Scientist: A phenylalanine on a helix, right beside a glutamate, stands out in this site on a Fulvivirga response regulator.

The target sequence is: MKPIILVIEDDEPLGWLIEKVLNNDFNVTIKREGVTAMEWLLEGNIPELILCDFVLPKISGLDFLQNLTKSGVFKEIPVIMYTSHVDEQLKQNCFEAGALEVIEKPFDPPKLIKTINEIIKAENNVKY

The starting nanobody is: QVQLQESGGGLVQAGESLRLSCAASGGTSSIRTMGWFRQAPGKEREFVASISLLLGRTYAMDFVKGRFTISRDNSKNTLYLQMNSLKPEDTAVYYCAASRTHGRGTSEELYDYWGQGTQVTVSS

This is the structural model for those sequences.
Amino acid sequence: MKPIILVIEDDEPLGWLIEKVLNNDFNVTIKREGVTAMEWLLEGNIPELILCDFVLPKISGLDFLQNLTKSGVFKEIPVIMYTSHVDEQLKQNCFEAGALEVIEKPFDPPKLIKTINEIIKAENNVKY
Amino acid sequence: QVQLQESGGGLVQAGESLRLSCAASGGTSSIRTMGWFRQAPGKEREFVASISLLLGRTYAMDFVKGRFTISRDNSKNTLYLQMNSLKPEDTAVYYCAASRTHGRGTSEELYDYWGQGTQVTVSS
Repeated sequence: MKPIILVIEDDEPLGWLIEKVLNNDFNVTIKREGVTAMEWLLEGNIPELILCDFVLPKISGLDFLQNLTKSGVFKEIPVIMYTSHVDEQLKQNCFEAGALEVIEKPFDPPKLIKTINEIIKAENNVKY
Repeated sequence: QVQLQESGGGLVQAGESLRLSCAASGGTSSIRTMGWFRQAPGKEREFVASISLLLGRTYAMDFVKGRFTISRDNSKNTLYLQMNSLKPEDTAVYYCAASRTHGRGTSEELYDYWGQGTQVTVSS
């Protein structure tokens, strides 16, 4: 079965593009807000990886990540943050909050797929 | 459950080197980040360096940058801290710690498992 990726992105055209890029290799679930993403997780859905936009309505992607990391159940899920405005302090804050990687928009589709596959492979090796 | 055991501490003179080891055992498959903290007499415990296990990314505080190197055995069982050019202000009990969270992990609160510590004393 294809690995499940949770994508948190409020911009519908970008969300559709990300899904199109990833669907050949992954089962993609898209949520438009951090709250609905957390509700999806609490329903017992556990993705192999979360791809999270930094700028989201209501709560930021960083707020979502901080909440995830404080949870006992979800803090092991690898998170990639992505953002248009790379600021060294922003990257440091993301890494401190528990992000595995921070990538800049616009992304390169083959590179994104490669990065996700490398993380999932590494995660499987840790679990053995 | 997860147990961490530090070794390699001791008494050295300023300018010398030490290598600390941390052996991890038990249910280690959930560990995602490992790190070193230290506590000098009368001070709060402070972050020194960490390594992310999935990507091997390391981070060290500025006060040890270029002098201390964190690394991990390929077998995934042992964490190291190579301490070069030691100064008297590096005198402390050094603790190995492990976290189920990814990322840099500089805050004690993010670490789930702790060793008992090993003493490093640097004389002038």

How should I read the trials?

Colleague: All structures and binding effects here are predicted, with none measured at the bench. Numbering is sequential along each chain, without antibody conventions. Each trial modifies the template, meaning the best design so far. Initially, the binder's CDR3 lies against that phenylalanine, target Phe95, and reaches Lys75, while CDR2 covers target Leu100.

Scientist: What does T101P do in CDR3?

Colleague: The modelled interface deteriorates sharply. Binder Thr101 rests against target Thr69 and Lys75, whereas the proline variant cannot be placed reliably. Proline's ring may restrict a backbone shape the loop needs.

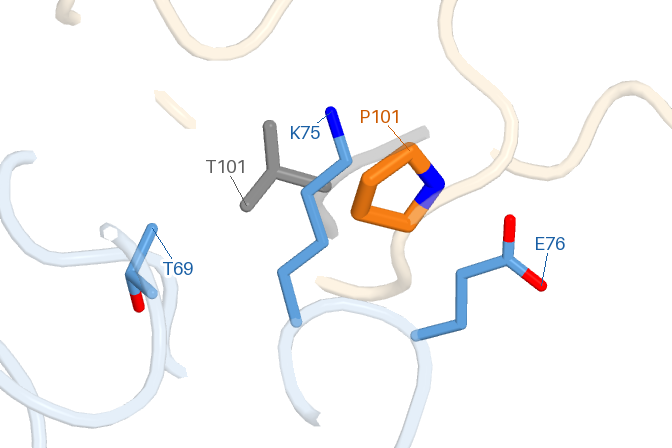
T101P near target Thr69, Lys75 and Glu76, with the old side chain gray, the new one orange and target residues blue. In every panel, a dashed line is a polar contact in that particular model; some don't hold up in repeat predictions, and the text doesn't count them.

Scientist: And S52E, in CDR2?

Colleague: It scores above the start and becomes the template. Serine only grazes target Leu100, but the longer glutamate packs against it. Binder Arg100 and Arg104 also gain polar contacts, so the benefit may be partly indirect.

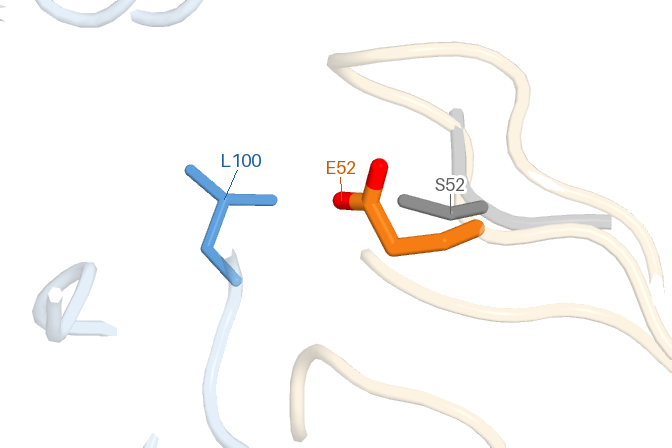
S52E beside target Leu100.

Scientist: How about G103R in CDR3?

Colleague: That is expected to hurt. Glycine makes little contact, while arginine lies against target Thr69 and Glu96 through Gly98, hydrogen-bonding to Glu96's backbone. However, binder Arg32 loses its salt bridge and Arg57 leaves target Phe95. The added bulk may displace neighbouring loops.

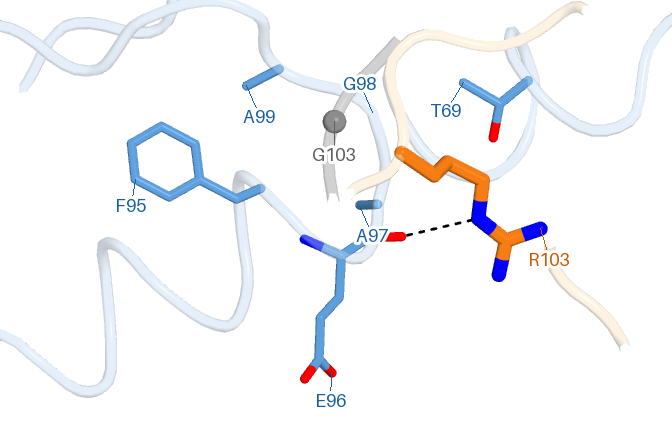
G103R with target Thr69 and Phe95 through Ala99.

Scientist: What if R100E reverses a charge in CDR3?

Colleague: Binding becomes far less likely, by the model. Glutamate forms a salt bridge with target Lys75, but gives up arginine's bridge to Glu76 and hydrogen bond to Gly72's backbone. It also faces Glu76's like charge, which plausibly offsets the new pairing.

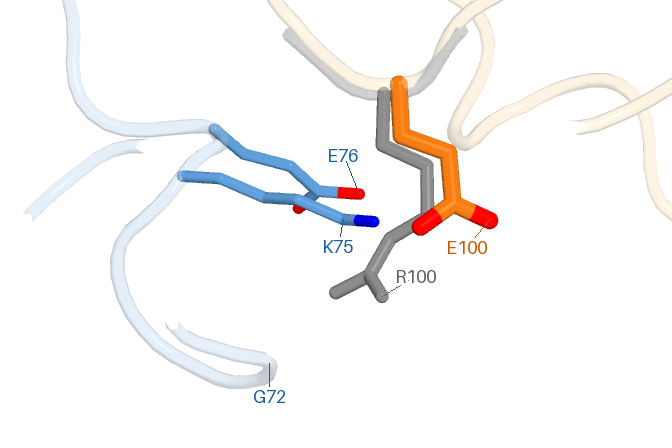
R100E among target Gly72, Lys75 and Glu76.

Scientist: What comes of R104V, further along that loop?

Colleague: The modelled interface improves, and valine is carried forward. Arginine's links to target Gln92 and Glu96 go, but the packing and backbone hydrogen bond with Phe95 remain, and binder Tyr59 now meets Gln92. A compact nonpolar group seems sufficient beside the aromatic ring.

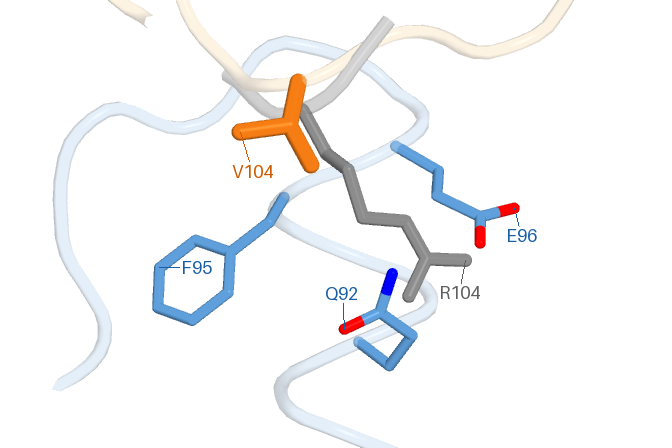
R104V with target Gln92, Phe95 and Glu96.

Scientist: Suppose R32L in CDR1 comes with T101I and D112Y in CDR3?

Colleague: The combination scores far below the template. No dependable docking emerges. The original residues supply salt bridges to target Glu123 and Lys75 and packing on Thr69, but the blame cannot be divided.

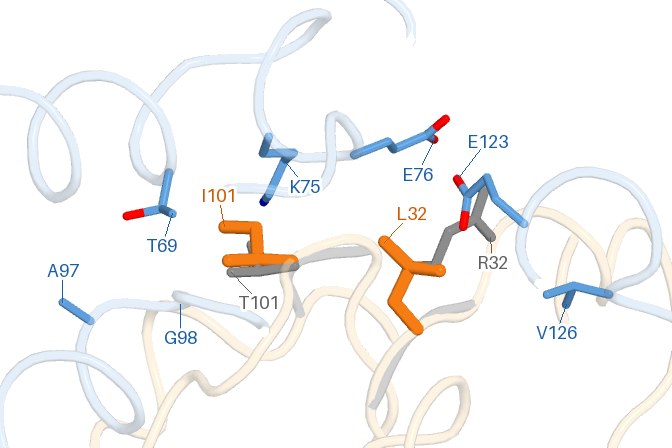
T101I and R32L laid onto the earlier design's pose, near target Thr69, Lys75 and Glu123.

Scientist: How does R57Y fare in CDR2?

Colleague: It is greatly inferior by the score. Arginine both packs against target Phe95 and forms a salt bridge with Glu101. Tyrosine hydrogen-bonds to Glu101 but loses the charge pairing and the Phe95 contact, suggesting arginine's double role matters.

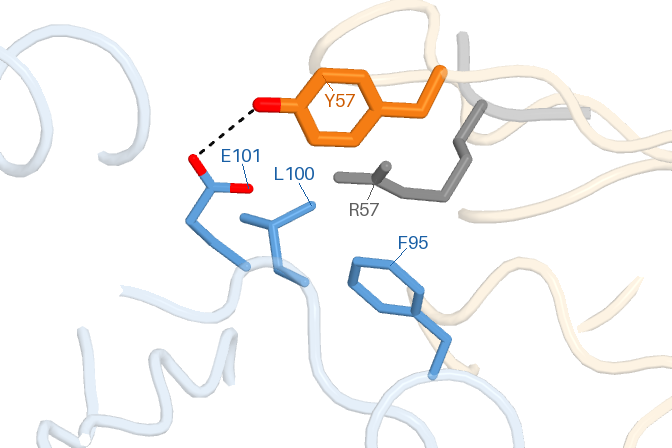
R57Y facing target Phe95, Leu100 and Glu101.

Scientist: And D112T?

Colleague: The model expects it to hurt. Aspartate's salt bridge with target Lys75 dwindles to a faint touch from neutral threonine. Binder Arg100 and His102 also lose contacts, so that bridge may steady CDR3.

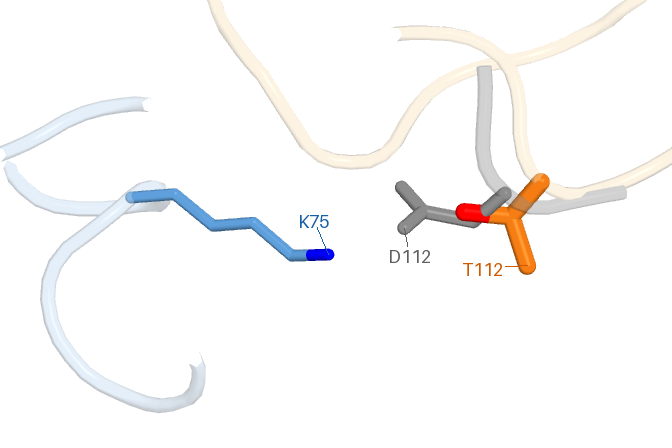
D112T opposite target Lys75.

Scientist: What about R32Y, Y59W and T101L, one in each CDR?

Colleague: Together they make the modelled interface deteriorate badly. Tyrosine exchanges the bridge to target Glu123 for contact with Val126, while tryptophan and leucine touch more target residues than before. Yet binder Ile-like packing at Leu54 lets go of target Leu100, and Val104 loses its backbone bond to Phe95. Extra bulk perhaps disturbs these anchors, though no single replacement is isolated.

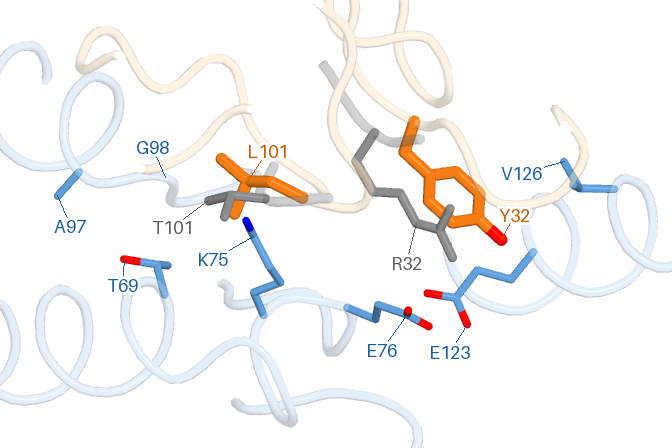
T101L and R32Y with target residues including Thr69, Gly98, Glu123 and Val126.

Scientist: And L53K, L55I and Y59W, all in CDR2?

Colleague: That set scores below the template. Lysine just brushes target Val126, isoleucine adds Glu101 to its Leu100 contact, and tryptophan moves from Gln92 to Glu96. Binder Val104 stops packing against Phe95, a possible cost of the combined changes.

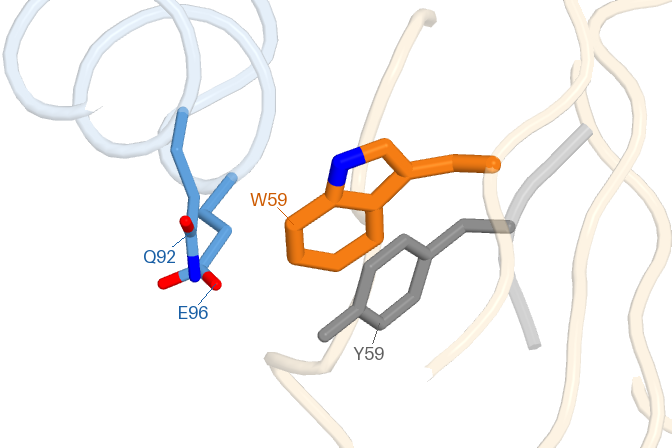
Y59W near target Gln92 and Glu96.

Scientist: What happens with M34W in CDR1?

Colleague: By the model, it is much less likely to bind. Neither residue touches the target consistently, so contacts offer no explanation. This position usually faces a nanobody's core, where tryptophan may be too large.

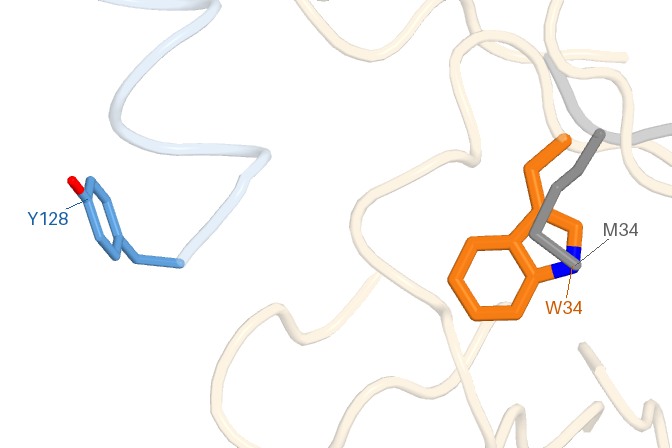
M34W with target Tyr128.

Scientist: How do T28I, L55I and T101N do together?

Colleague: They are inferior by the score. Position 28 loses a faint touch on target Tyr128, position 55 stays on Leu100, and asparagine adds a hydrogen bond to Thr69. Binder Leu54 comes off target Leu100, which may outweigh that bond.

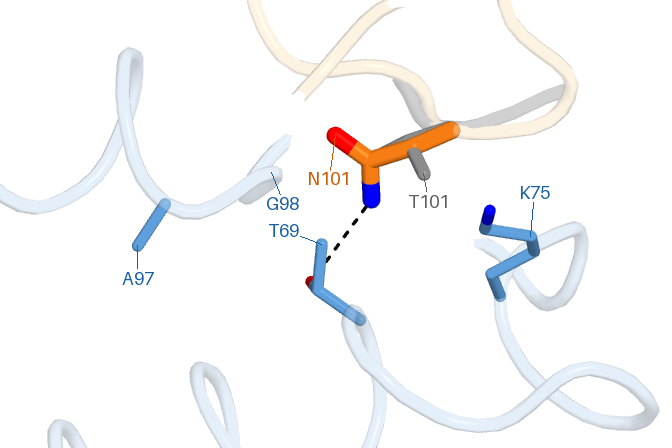
T101N among target Thr69, Lys75, Ala97 and Gly98.

Scientist: What if R100G removes that side chain?

Colleague: It is expected to hurt severely. Glycine hardly reaches target Lys75 and Glu76, and the bond to Gly72 disappears. Since glutamate also fares poorly, arginine's reach and hydrogen-bond donors appear worth the like charge of Lys75 nearby.

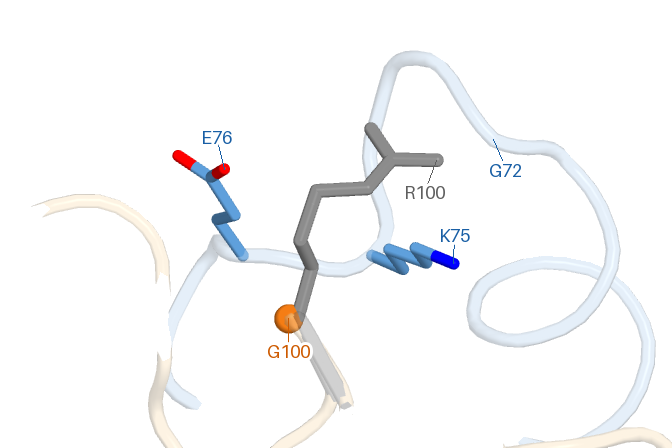
R100G near target Gly72, Lys75 and Glu76.

Scientist: And R32N?

Colleague: The score is essentially unchanged, so the template stays. Asparagine gives up the salt bridge to target Glu123 and merely skims Glu76. That bridge looks dispensable in this template.

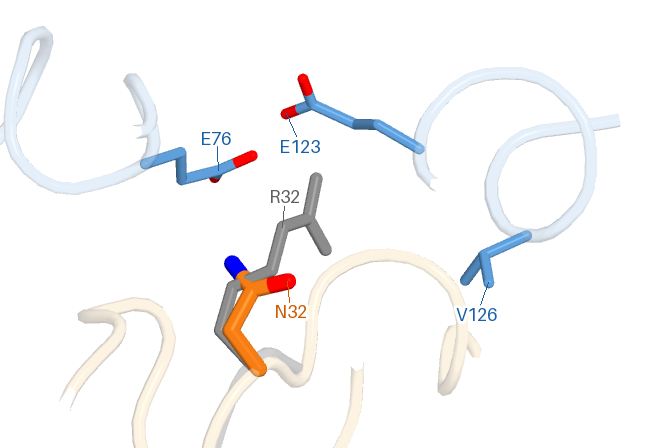
R32N with target Glu76, Glu123 and Val126.

Scientist: What about M34V, L54I and L110R?

Colleague: The modelled interface improves, and all three enter the template. Val34 packs against target Tyr128, as does framework Ala24. Ile54 keeps leucine's contacts with target Leu100, Ala122 and Glu123. In CDR3, Arg110 turns light touches into packing on target Thr69 and a bond to Glu96's backbone. Engaging the target's tail may help, but the credit belongs to the set.

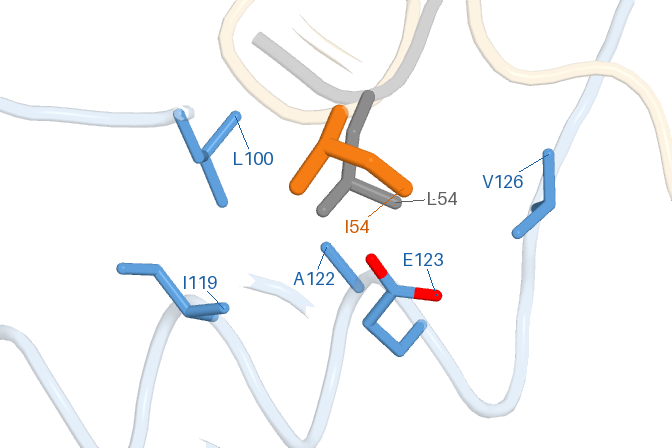
L54I against target Leu100, Ile119, Ala122, Glu123 and Val126.

Scientist: How does V104P compare?

Colleague: It scores below the template. Proline still packs against target Phe95 but loses the backbone hydrogen bond that both arginine and valine make. Its missing amide hydrogen is a likely reason.

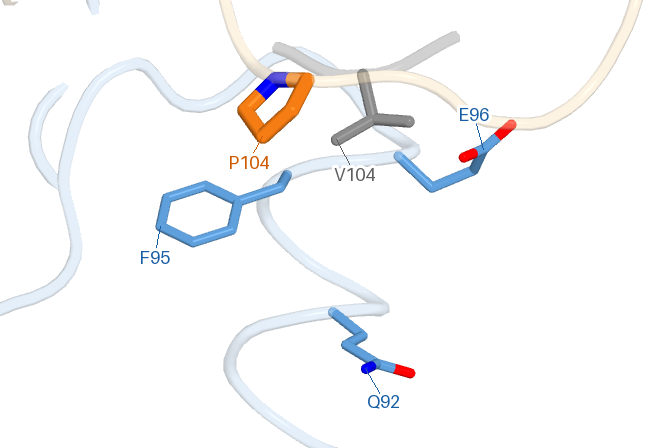
V104P beside target Gln92, Phe95 and Glu96.

Scientist: And V34M with R100E and H102Y?

Colleague: The trio is far inferior by the score. Methionine loses target Tyr128, as do several binder neighbours. Glutamate again trades Glu76 for Lys75, while tyrosine keeps histidine's contacts and adds Ile77. R100E is unfavorable alone in an earlier template, so tyrosine's own effect is unclear.

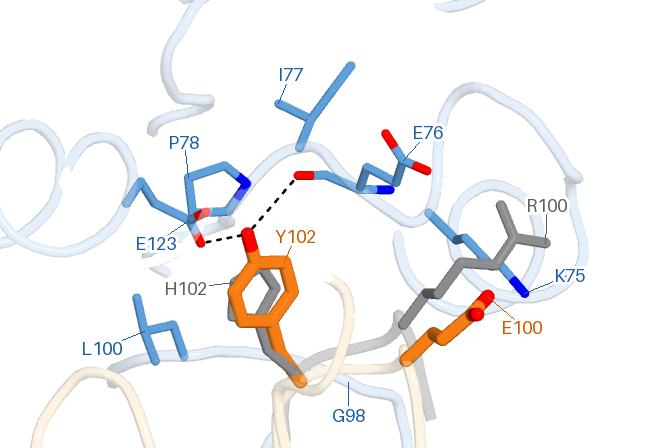
H102Y and R100E with target residues including Lys75, Glu76, Pro78, Leu100 and Glu123.

Scientist: What does R32E do?

Colleague: The modelled interface deteriorates greatly. Arginine's bridge to target Glu123 vanishes, glutamate finds no lasting partner, and the binder shifts position. Given that neutral asparagine is tolerated earlier, repulsion from the acidic surface is a more plausible cause than the lost bridge.

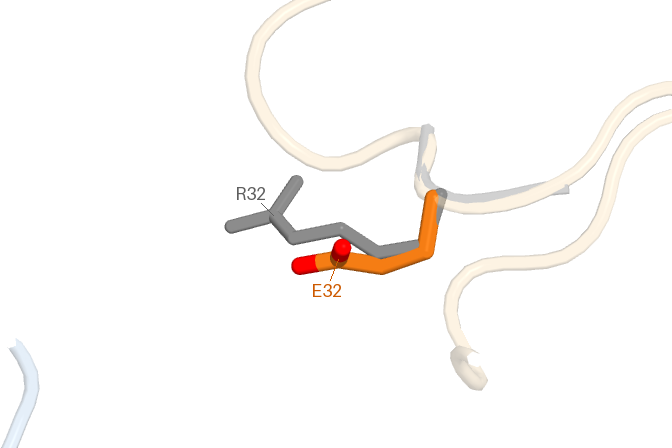
R32E, with the old binder laid onto the new pose and no target residue near enough to draw.

Scientist: Which design comes out best overall?

Colleague: The one carrying M34V, S52E, L54I, R104V and L110R. It scores far above the start, with a confidently predicted interface.

Its sequence is: QVQLQESGGGLVQAGESLRLSCAASGGTSSIRTVGWFRQAPGKEREFVASIELILGRTYAMDFVKGRFTISRDNSKNTLYLQMNSLKPEDTAVYYCAASRTHGVGTSEERYDYWGQGTQVTVSS

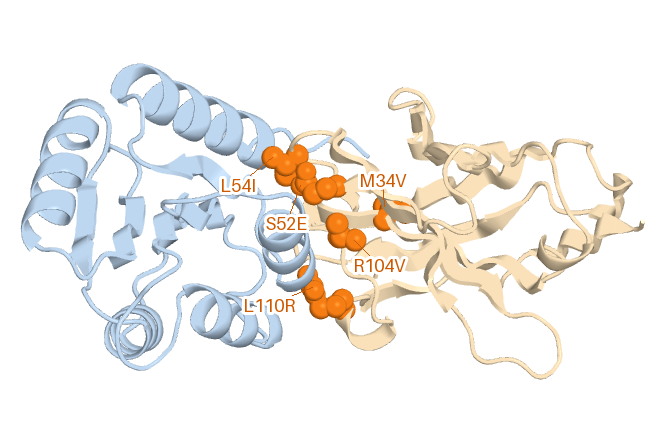
The final complex, with the target pale blue, the binder pale orange and side chains that differ from the start as orange spheres.

Scientist: So what does this target want from a binder?

Colleague: The predictions favor nonpolar packing bordered by matched charges. Target Leu100 is covered by binder Glu52, Ile54, Leu55 and His102. Target Phe95 suits a compact residue at binder position 104 that keeps its backbone hydrogen bond, along with Arg57, which also pairs with target Glu101. The target's Lys75 and Glu76 are best served by binder Asp112 and Arg100. Binder Thr101 and Arg110 meet target Thr69, while Val34 and nearby CDR1 and framework residues enclose target Tyr128, though the replacements at 34 and 110 are only favored as part of a set.

On the binder, the predictions argue against proline at 101 or 104, tryptophan at 34, arginine at 103, glutamate at 32, and giving up Arg57, Arg100 or Asp112. New local contacts often fail to help when established ones elsewhere come loose.